# Fitting a minibinder to a PilT protein from mine drainage

A surface that mixes hydrocarbon with charge poses a chemical problem: a binder must cover the greasy parts without stranding polar groups away from water. The target here, a PilT-containing protein from a mine drainage metagenome (possibly one domain of it), offered such a surface to a 90-residue minibinder.

Target sequence: MARCLDTSFLIDVLRGHPGAVAKAKLFDSEGEVLFLPAPVVAEFLDGAYHVGGSYLREALGLVGGRDVLPLDSESGVLAGRLRAELRRQGTPLPMLDVMIAAVCLRHHHVLVSRDADFARIPGLAVESY

Starting binder: MVSFRFAIAAMGLSKLAEGIDVEEIKIKVEVAKEAVEKGGKEFYRYAKSMMTPEELEKLREAYDRVDDMDLDEEIKEILKRIIRNVLEAN

The two are predicted to dock like this:
């Protein structure tokens, strides 16, 4: 079973969040297959370019060392459908979060995140840290 | 492929060089020890490659401050050894 990494996980790793560090070290040791949804890359690097310096260099290294899953037409249609349904239920999520989830769902991957809002998305497996 | 241990450890050394608060320095030293254990000289080369000459000079200055930090003497010695080896890496 492969995993997708959420933006907050990558940030937490570089900042030294204890739970994220522990999870990241486990991934290193076990050789887990890890993917980045393209929307995560955009969100993570937007913040990293704002900070600059060594943080940006490390962020680019983490992104460049991993496979990126695109927001293709199928995941885009799914994201639109999911967000419309969440709005109808009165529990909207930002489009970016829904796009992240749709990429994960399209490939049947687990999302590594501590954001509880992803629990609103039916069928999405979430691994916390 | 960049391991998380290398990235975390190198980030920690960069923050130390900038003079940022050392309250979590023990965690970063632990990760750096593990990075050295797993990667040896490859970690020192990686960390050096991630720094500009200006940042390396700041790291050299941080080396001189380690003895004044509120850390165990064993941790100070480990940190100084890691910094020295990064600065001397080819």
């Amino acid at each position: 079973m492969a995993r997708c990494l959420d933006t907050s996980f990558l940030i937490d790793v570089l900042r030294g969040h204890p739970g994220a560090v522990a999870k990241a070290k486990l991934f290193d040791s076990e050789g887990e297959v890890l993917f980045l949804p393209a929307p995560v890359v955009a969100e993570f690097l937007d913040g990293a370019y704002h900070v600059g310096g060594s943080y940006l260099r490390e962020a680019l290294g983490l992104v460049g060392g991993r496979d990126v899953l695109p927001l293709d037409s199928e995941s885009g249609v799914l994201a639109g459908r999911l967000r419309a349904e969440l709005r109808r239920q009165g529990t909207p999520l930002p489009m970016l979060d829904v796009m992240i989830a749709a990429v994960c769902l399209r490939h049947h991957h687990v999302l590594v995140s501590r954001d509880a809002d992803f629990a609103r998305i039916p069928g999405l497996a979430v691994e916390s840290y | 492929m960049v391991s998380f241990r290398f990235a975390i450890a190198a980030m920690g050394l960069s923050k130390l060089a900038e003079g940022i608060d050392v309250e979590e320095i023990k965690i970063k030293v632990e990760v750096a020890k593990e990075a050295v254990e797993k990667g040896g000289k490859e970690f020192y080369r990686y960390a050096k490659s991630m720094m500009t000459p200006e940042e390396l000079e700041k790291l050299r200055e941080a080396y001189d401050r380690v003895d004044d930090m509120d850390l165990d003497e064993e941790i100070k010695e480990i940190l100084k050894r890691i910094i020295r080896n990064v600065l001397e890496a080819n």

All structures and outcomes came from computational predictions of the interface, not from measurements. Each mutant was built on the baseline, the best design up to that point, and compared with it.

## Phenylalanine 4 to leucine, methionine 11 to alanine, serine 14 to glycine and methionine 50 to tryptophan

In the binder's first helix, Phe4 nestled among target Phe9, Ala24, Phe27, Asp28, Leu34, Leu62 and Arg66. Binder Met11 met target Ser54, Tyr55 and Glu58, binder Ser14 grazed Ser54, and Met50, in the third helix, lay against target Arg57 and Glu58.

This mutant was predicted to fall far short of the baseline. It could not be placed reliably on the target, and no single substitution could be blamed.

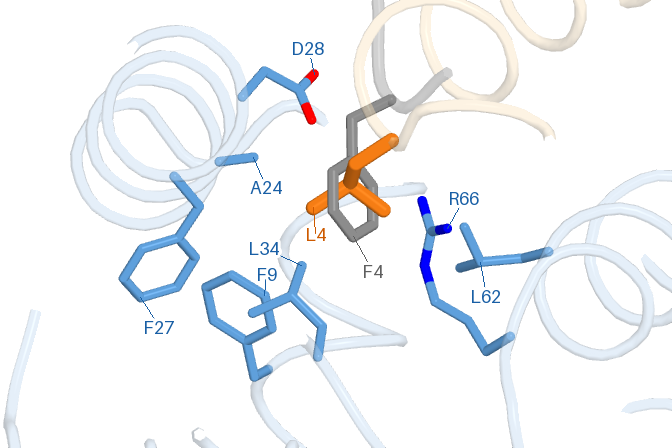
Binder phenylalanine 4 to leucine near target Phe9, Phe27 and Leu62, with the old side chain gray, the new one orange and target residues blue. Throughout, dashed lines are the polar contacts of just the one model drawn; the text goes by what most predictions agree on, which may be fewer bonds.

## Methionine 11 to glutamine

Here only binder Met11 changed, beside target Ser54, Tyr55 and Glu58. The predicted effect was a large improvement, and the mutant became the baseline.

Gln11 kept the Tyr55 and Glu58 contacts, while binder Glu24 gained one with target Gly16. An amide may suit these polar neighbors better than methionine, though the contacts alone did not explain the gain.

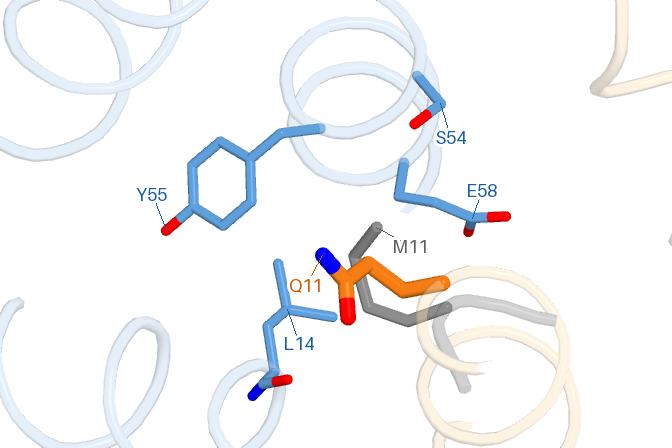
Binder methionine 11 to glutamine, with target Ser54, Tyr55 and Glu58.

## Serine 3 to leucine, phenylalanine 4 to leucine, glutamate 24 to serine and lysine 28 to glycine

Binder Ser3 brushed target Asp28, next to Phe4 in its pocket. The binder's loop residue Glu24 touched target Gly16 and Pro18, and its second-helix Lys28 skimmed target Leu14, Arg15 and Gly16.

Predicted affinity declined steeply. No credible binding arrangement emerged; leucine may have underfilled the pocket, but glycine could also have loosened the helix.

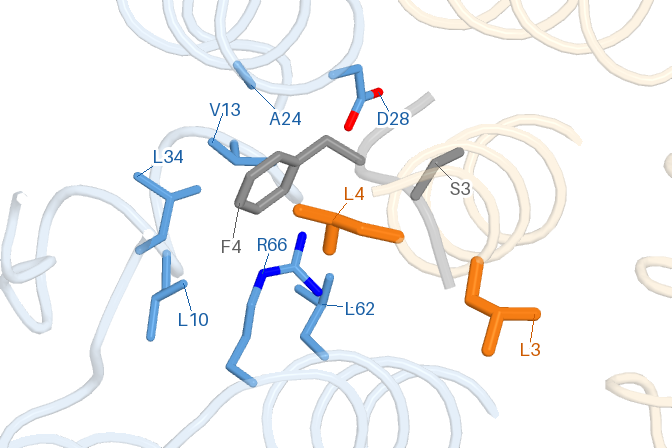
Binder phenylalanine 4 to leucine and serine 3 to leucine, overlaid on the earlier pose near target Ala24, Asp28 and Leu62.

## Valine 2 to alanine, phenylalanine 4 to leucine, glutamate 23 to valine and glutamate 55 to glycine

Besides the pocket residue Phe4, this mutant altered binder Val2, whose backbone hydrogen-bonded to target Arg66. Binder Glu23 had touched target Arg15, and binder Glu55 had formed a salt bridge with target Arg57.

In the model, it greatly underperformed the baseline and had no well-defined position. Leu4 was again a suspect, but so was the removal of acids near target arginines.

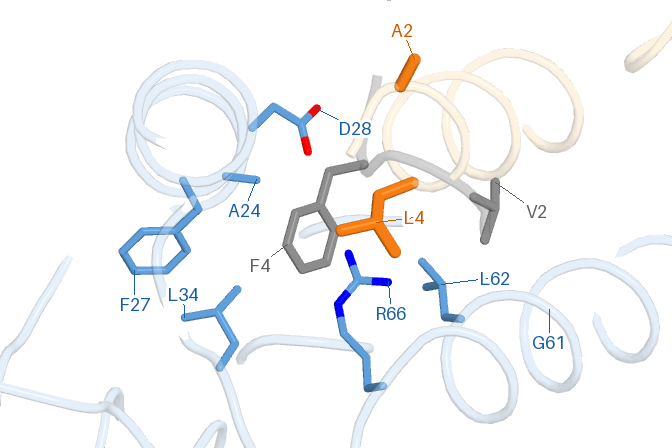
Binder phenylalanine 4 to leucine and valine 2 to alanine, overlaid on the earlier pose near target Phe27, Leu62 and Arg66.

## Isoleucine 27 to histidine

Binder Ile27, in the second helix, rested on target Pro18 and Val21. The computed verdict on this substitution was a severe impairment.

The binder's placement became uncertain. A flat, polar imidazole was probably a poor replacement for branched hydrocarbon against these nonpolar residues.

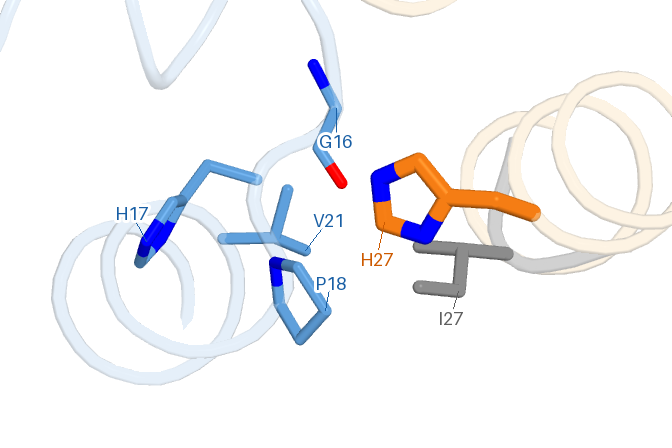
Binder isoleucine 27 to histidine, overlaid on the earlier pose beside target Pro18 and Val21.

## Alanine 7 to glutamate

Binder Ala7 pressed its methyl group against target Leu62. With glutamate there, expected affinity dropped sharply.

No dependable complex was obtained. The longer side chain likely crowded the interface and forced a charge against leucine, near the target's acidic Glu58.

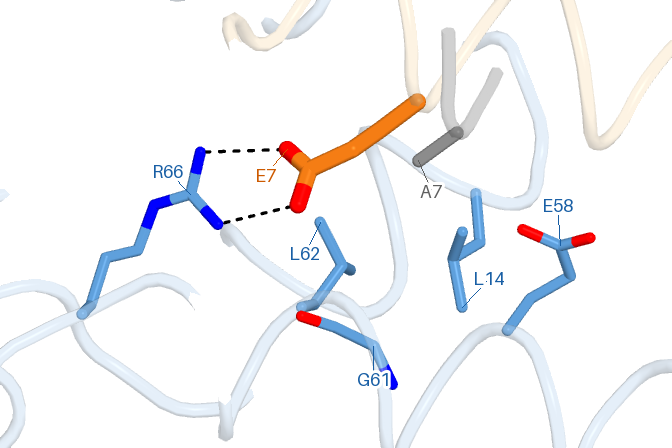
Binder alanine 7 to glutamate, with target Glu58, Gly61 and Leu62.

## Arginine 5 to isoleucine and glutamate 24 to lysine

Binder Arg5, in the first helix, formed a salt bridge with target Asp28 and hydrogen bonds to Ser29 and the Lys25 backbone. Binder Glu24 lay against target Gly16 and Pro18.

The double mutant was predicted to trail the baseline badly. Ile5 still touched Lys25 and kept its backbone bond to Asp28, but arginine's polar links vanished. Lys24 made no lasting contact, and binder Gln11 and Ile27 lost contacts too. Either substitution could have been responsible.

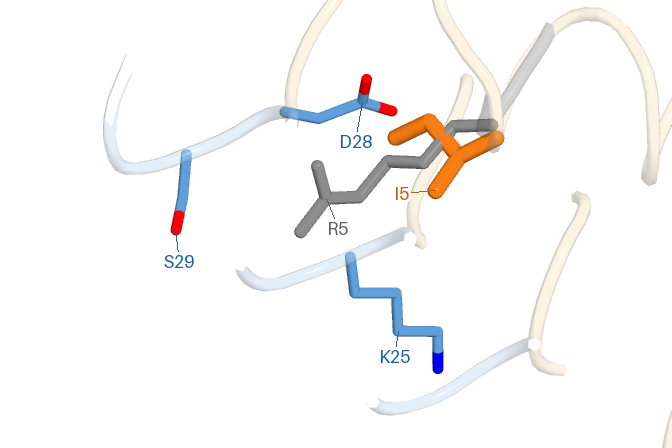
Binder arginine 5 to isoleucine, with target Lys25, Asp28 and Ser29.

## Glutamate 24 to lysine

This mutant reversed only the charge of binder Glu24, beside target Gly16 and Pro18. A large impairment was predicted.

Lys24 touched the same residues, so the contacts did not explain it. Repulsion from the target's nearby Arg15 was one possibility.

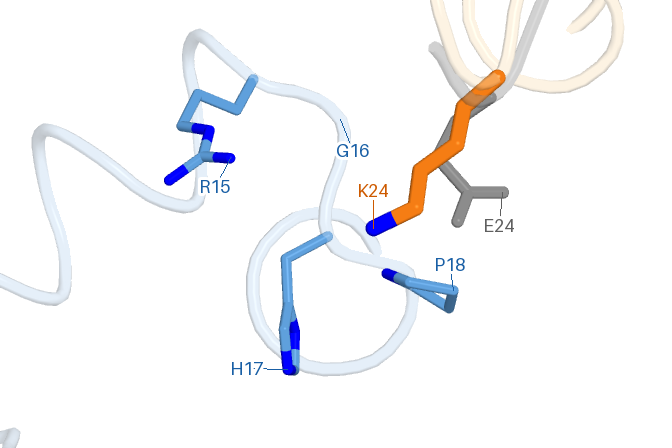
Binder glutamate 24 to lysine, with target Arg15, Gly16 and Pro18.

## Methionine 1 to proline and serine 3 to proline

In the binder's N-terminal loop, Met1 and Ser3 only grazed target Gly65 and Asp28, respectively. Predicted affinity improved, and both prolines joined the baseline.

Pro1 settled against target Gly65 and Arg66, Pro3 stayed at the margin, and binder Arg5 fitted more closely against target Asp28. Proline restricts the backbone, so the pair may have steadied the segment leading into Phe4.

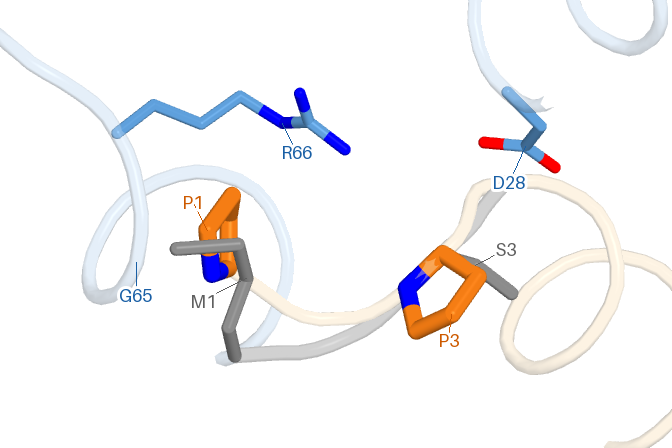
Binder methionine 1 to proline and serine 3 to proline, with target Asp28, Gly65 and Arg66.

## Arginine 5 to isoleucine

Binder Arg5 touched target Lys25, paired with Asp28 and hydrogen-bonded to Ser29. The mutant bearing isoleucine there was computed to perform far below the baseline.

The backbone bond to Asp28 survived, but the salt bridge and Ser29 bond did not, and binder Ile27 lost target Pro18 and Val21. Made alone, this substitution suggested that arginine's charged tip helped seat the wider interface.

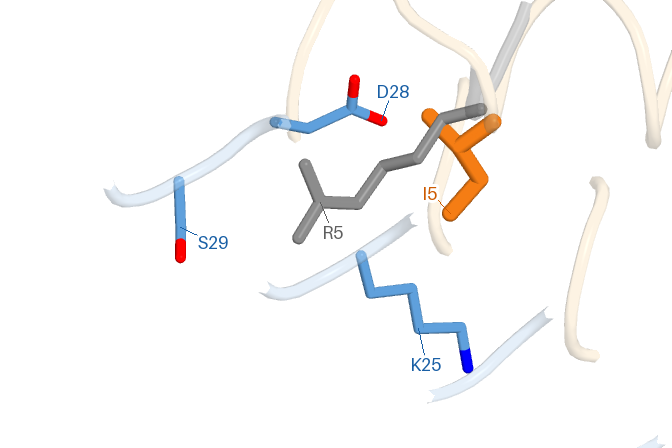
Binder arginine 5 to isoleucine, beside target Lys25, Asp28 and Ser29.

## Phenylalanine 4 to tyrosine, glutamate 24 to proline, lysine 28 to isoleucine and methionine 50 to tyrosine

Binder Phe4 filled its pocket, Glu24 touched target Gly16, and binder Lys28 hydrogen-bonded to the target's Leu14 backbone. Binder Met50 covered target Arg57 and Glu58.

The prediction was a major impairment, with no trustworthy placement. Tyr4 may have buried an unpaired hydroxyl, and Ile28 could not donate lysine's hydrogen bond, but the causes were inseparable.

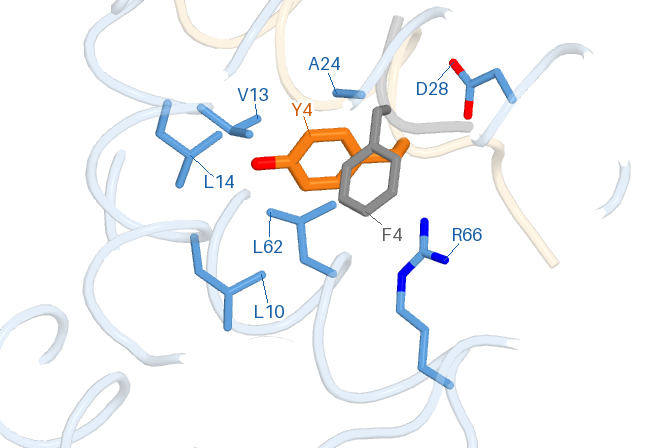
Binder phenylalanine 4 to tyrosine, overlaid on the earlier pose near target Val13, Ala24 and Leu62.

## Alanine 10 to serine, valine 22 to threonine, glutamate 24 to serine and lysine 28 to tyrosine

Binder Ala10, in the first helix, just reached target Glu58, while the loop residue Val22 had no regular partner. Binder Glu24 touched target Gly16, and binder Lys28 bonded to the target's Leu14 backbone.

Modelled affinity rose, and all four substitutions were carried forward. Binder Ser10 hydrogen-bonded to target Glu58, while Thr22 stayed clear. Binder Ser24 bonded to the backbone of target Arg15 and Gly16, and Tyr28 to that of Leu14, Arg15 and Gly16. Hydroxyls plausibly suited this exposed backbone, though no substitution earned individual credit.

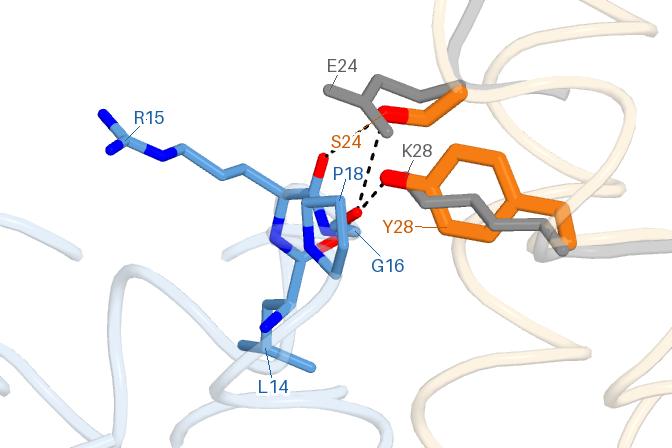
Binder lysine 28 to tyrosine and glutamate 24 to serine, with target Leu14, Arg15 and Gly16.

## Isoleucine 82 to valine

Binder Ile82, in the fifth helix, had no persistent target contact. This mutant was predicted to perform like the baseline and was not kept.

Val82 also stayed off the interface, where losing a methyl group apparently mattered little.

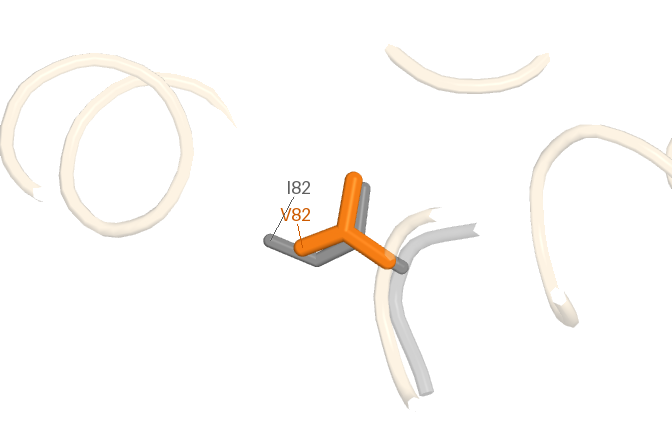
Binder isoleucine 82 to valine, with no target residue close enough to draw.

## Lysine 26 to glutamate and glutamate 30 to lysine

Neither of these second-helix binder residues regularly touched the target. Swapping their charges was a probable wash in the model, and the baseline stood.

Binder Arg5 picked up a contact with target Lys25, but neither new residue engaged, and net charge was unchanged.

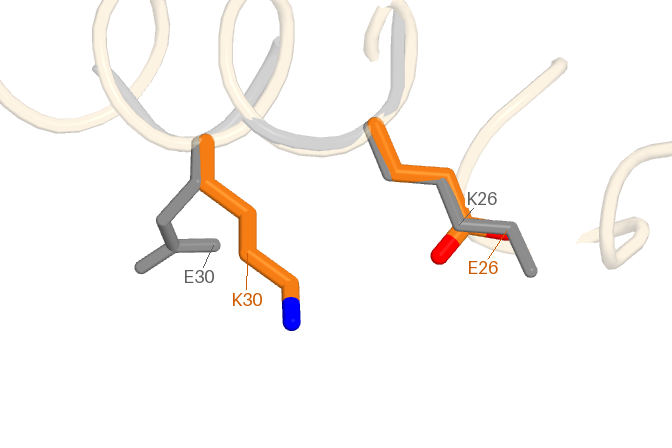
Binder glutamate 30 to lysine and lysine 26 to glutamate, with no target residue in drawing range.

## Proline 3 to aspartate, phenylalanine 4 to isoleucine, lysine 15 to leucine and lysine 38 to glutamate

Binder Pro3 skirted target Asp28, and Phe4 occupied the pocket. Binder Lys15 lightly touched target Leu14 and Arg15, while Lys38 had no steady partner.

Predicted affinity fell heavily. Binder Ile4 reached target Val13 but lost Phe9, Phe27, Leu34 and Leu62, and binder Asp3 brought a like charge near target Asp28. Binder Leu15 and Glu38 stayed unengaged, and binder Pro1 and Arg5 lost target Arg66 and Ser29, respectively. An underfilled pocket and repulsion were both plausible causes.

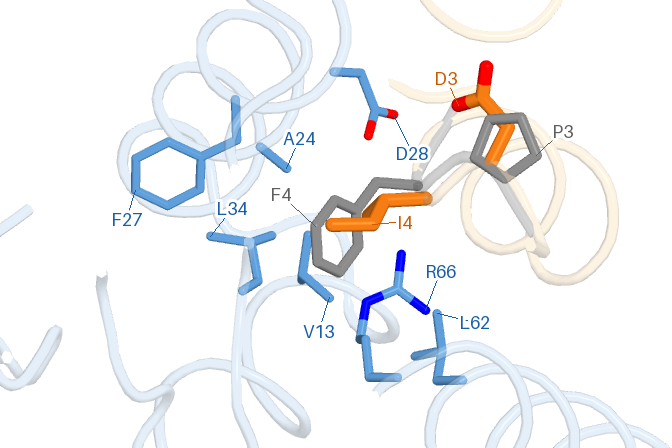
Binder phenylalanine 4 to isoleucine and proline 3 to aspartate, with target Phe27, Asp28, Leu34 and Leu62.

## Arginine 5 to histidine and tyrosine 28 to glutamine

Binder Arg5 held target Asp28 and Ser29, while binder Tyr28 bonded to the target backbone from Leu14 to Gly16. This mutant was predicted to underperform the baseline and was set aside.

Binder His5 hydrogen-bonded to target Asp28 but lacked the salt bridge and Ser29 bond. Binder Gln28 still touched target Gly16 but bonded only to Leu14. Small gains elsewhere, including a bond from binder Lys15 to the target's Arg15 backbone, apparently did not compensate.

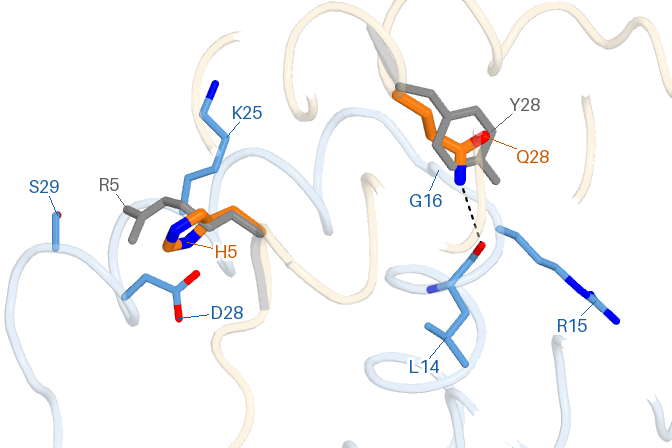
Binder tyrosine 28 to glutamine and arginine 5 to histidine, with target Leu14, Gly16, Asp28 and Ser29.

## The resulting design

The best design carried the substitutions Pro1, Pro3, Ser10, Gln11, Thr22, Ser24 and Tyr28. It was predicted to bind far better than the starting binder, through a confidently modelled interface.

Final binder: PVPFRFAIASQGLSKLAEGIDTESIKIYVEVAKEAVEKGGKEFYRYAKSMMTPEELEKLREAYDRVDDMDLDEEIKEILKRIIRNVLEAN

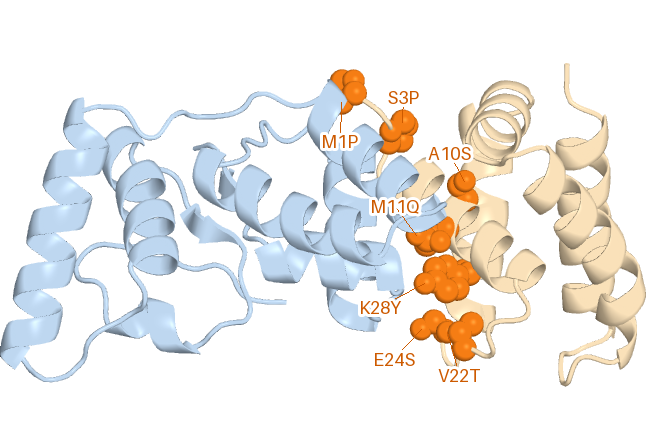
The final complex, with the target pale blue, the binder pale orange and side chains differing from the start as orange spheres.

## What this target wants

The predictions favored a hydrophobic center ringed by polar partners. At the center, binder Phe4 filled the pocket of target Phe9, Phe27, Leu34 and Leu62; every mutant replacing it fared badly, although none changed it alone. The models also preferred a small residue at binder position 7 against target Leu62, and a branched nonpolar one at 27 against target Pro18 and Val21.

Around this center, they favored binder Arg5 for target Asp28 and Ser29, and the amide of Gln11 near target Tyr55 and Ser54, to which it hydrogen-bonded in the final model. Prolines at binder positions 1 and 3 helped as a pair. Hydroxyls at 10, 24 and 28 helped as part of a group, engaging target Glu58 and the Leu14 to Gly16 backbone. The binder's Glu34 and Glu55 salt bridges to target Lys25 and Arg57 persisted, as did Tyr46 and Met50 against target Glu58, but none was tested alone.

The predictions argued against glutamate at binder position 7, histidine at 27, isoleucine at 5 and lysine at 24, and less conclusively against an acid beside target Asp28. Substitutions confined to positions off the interface brought no predicted gain.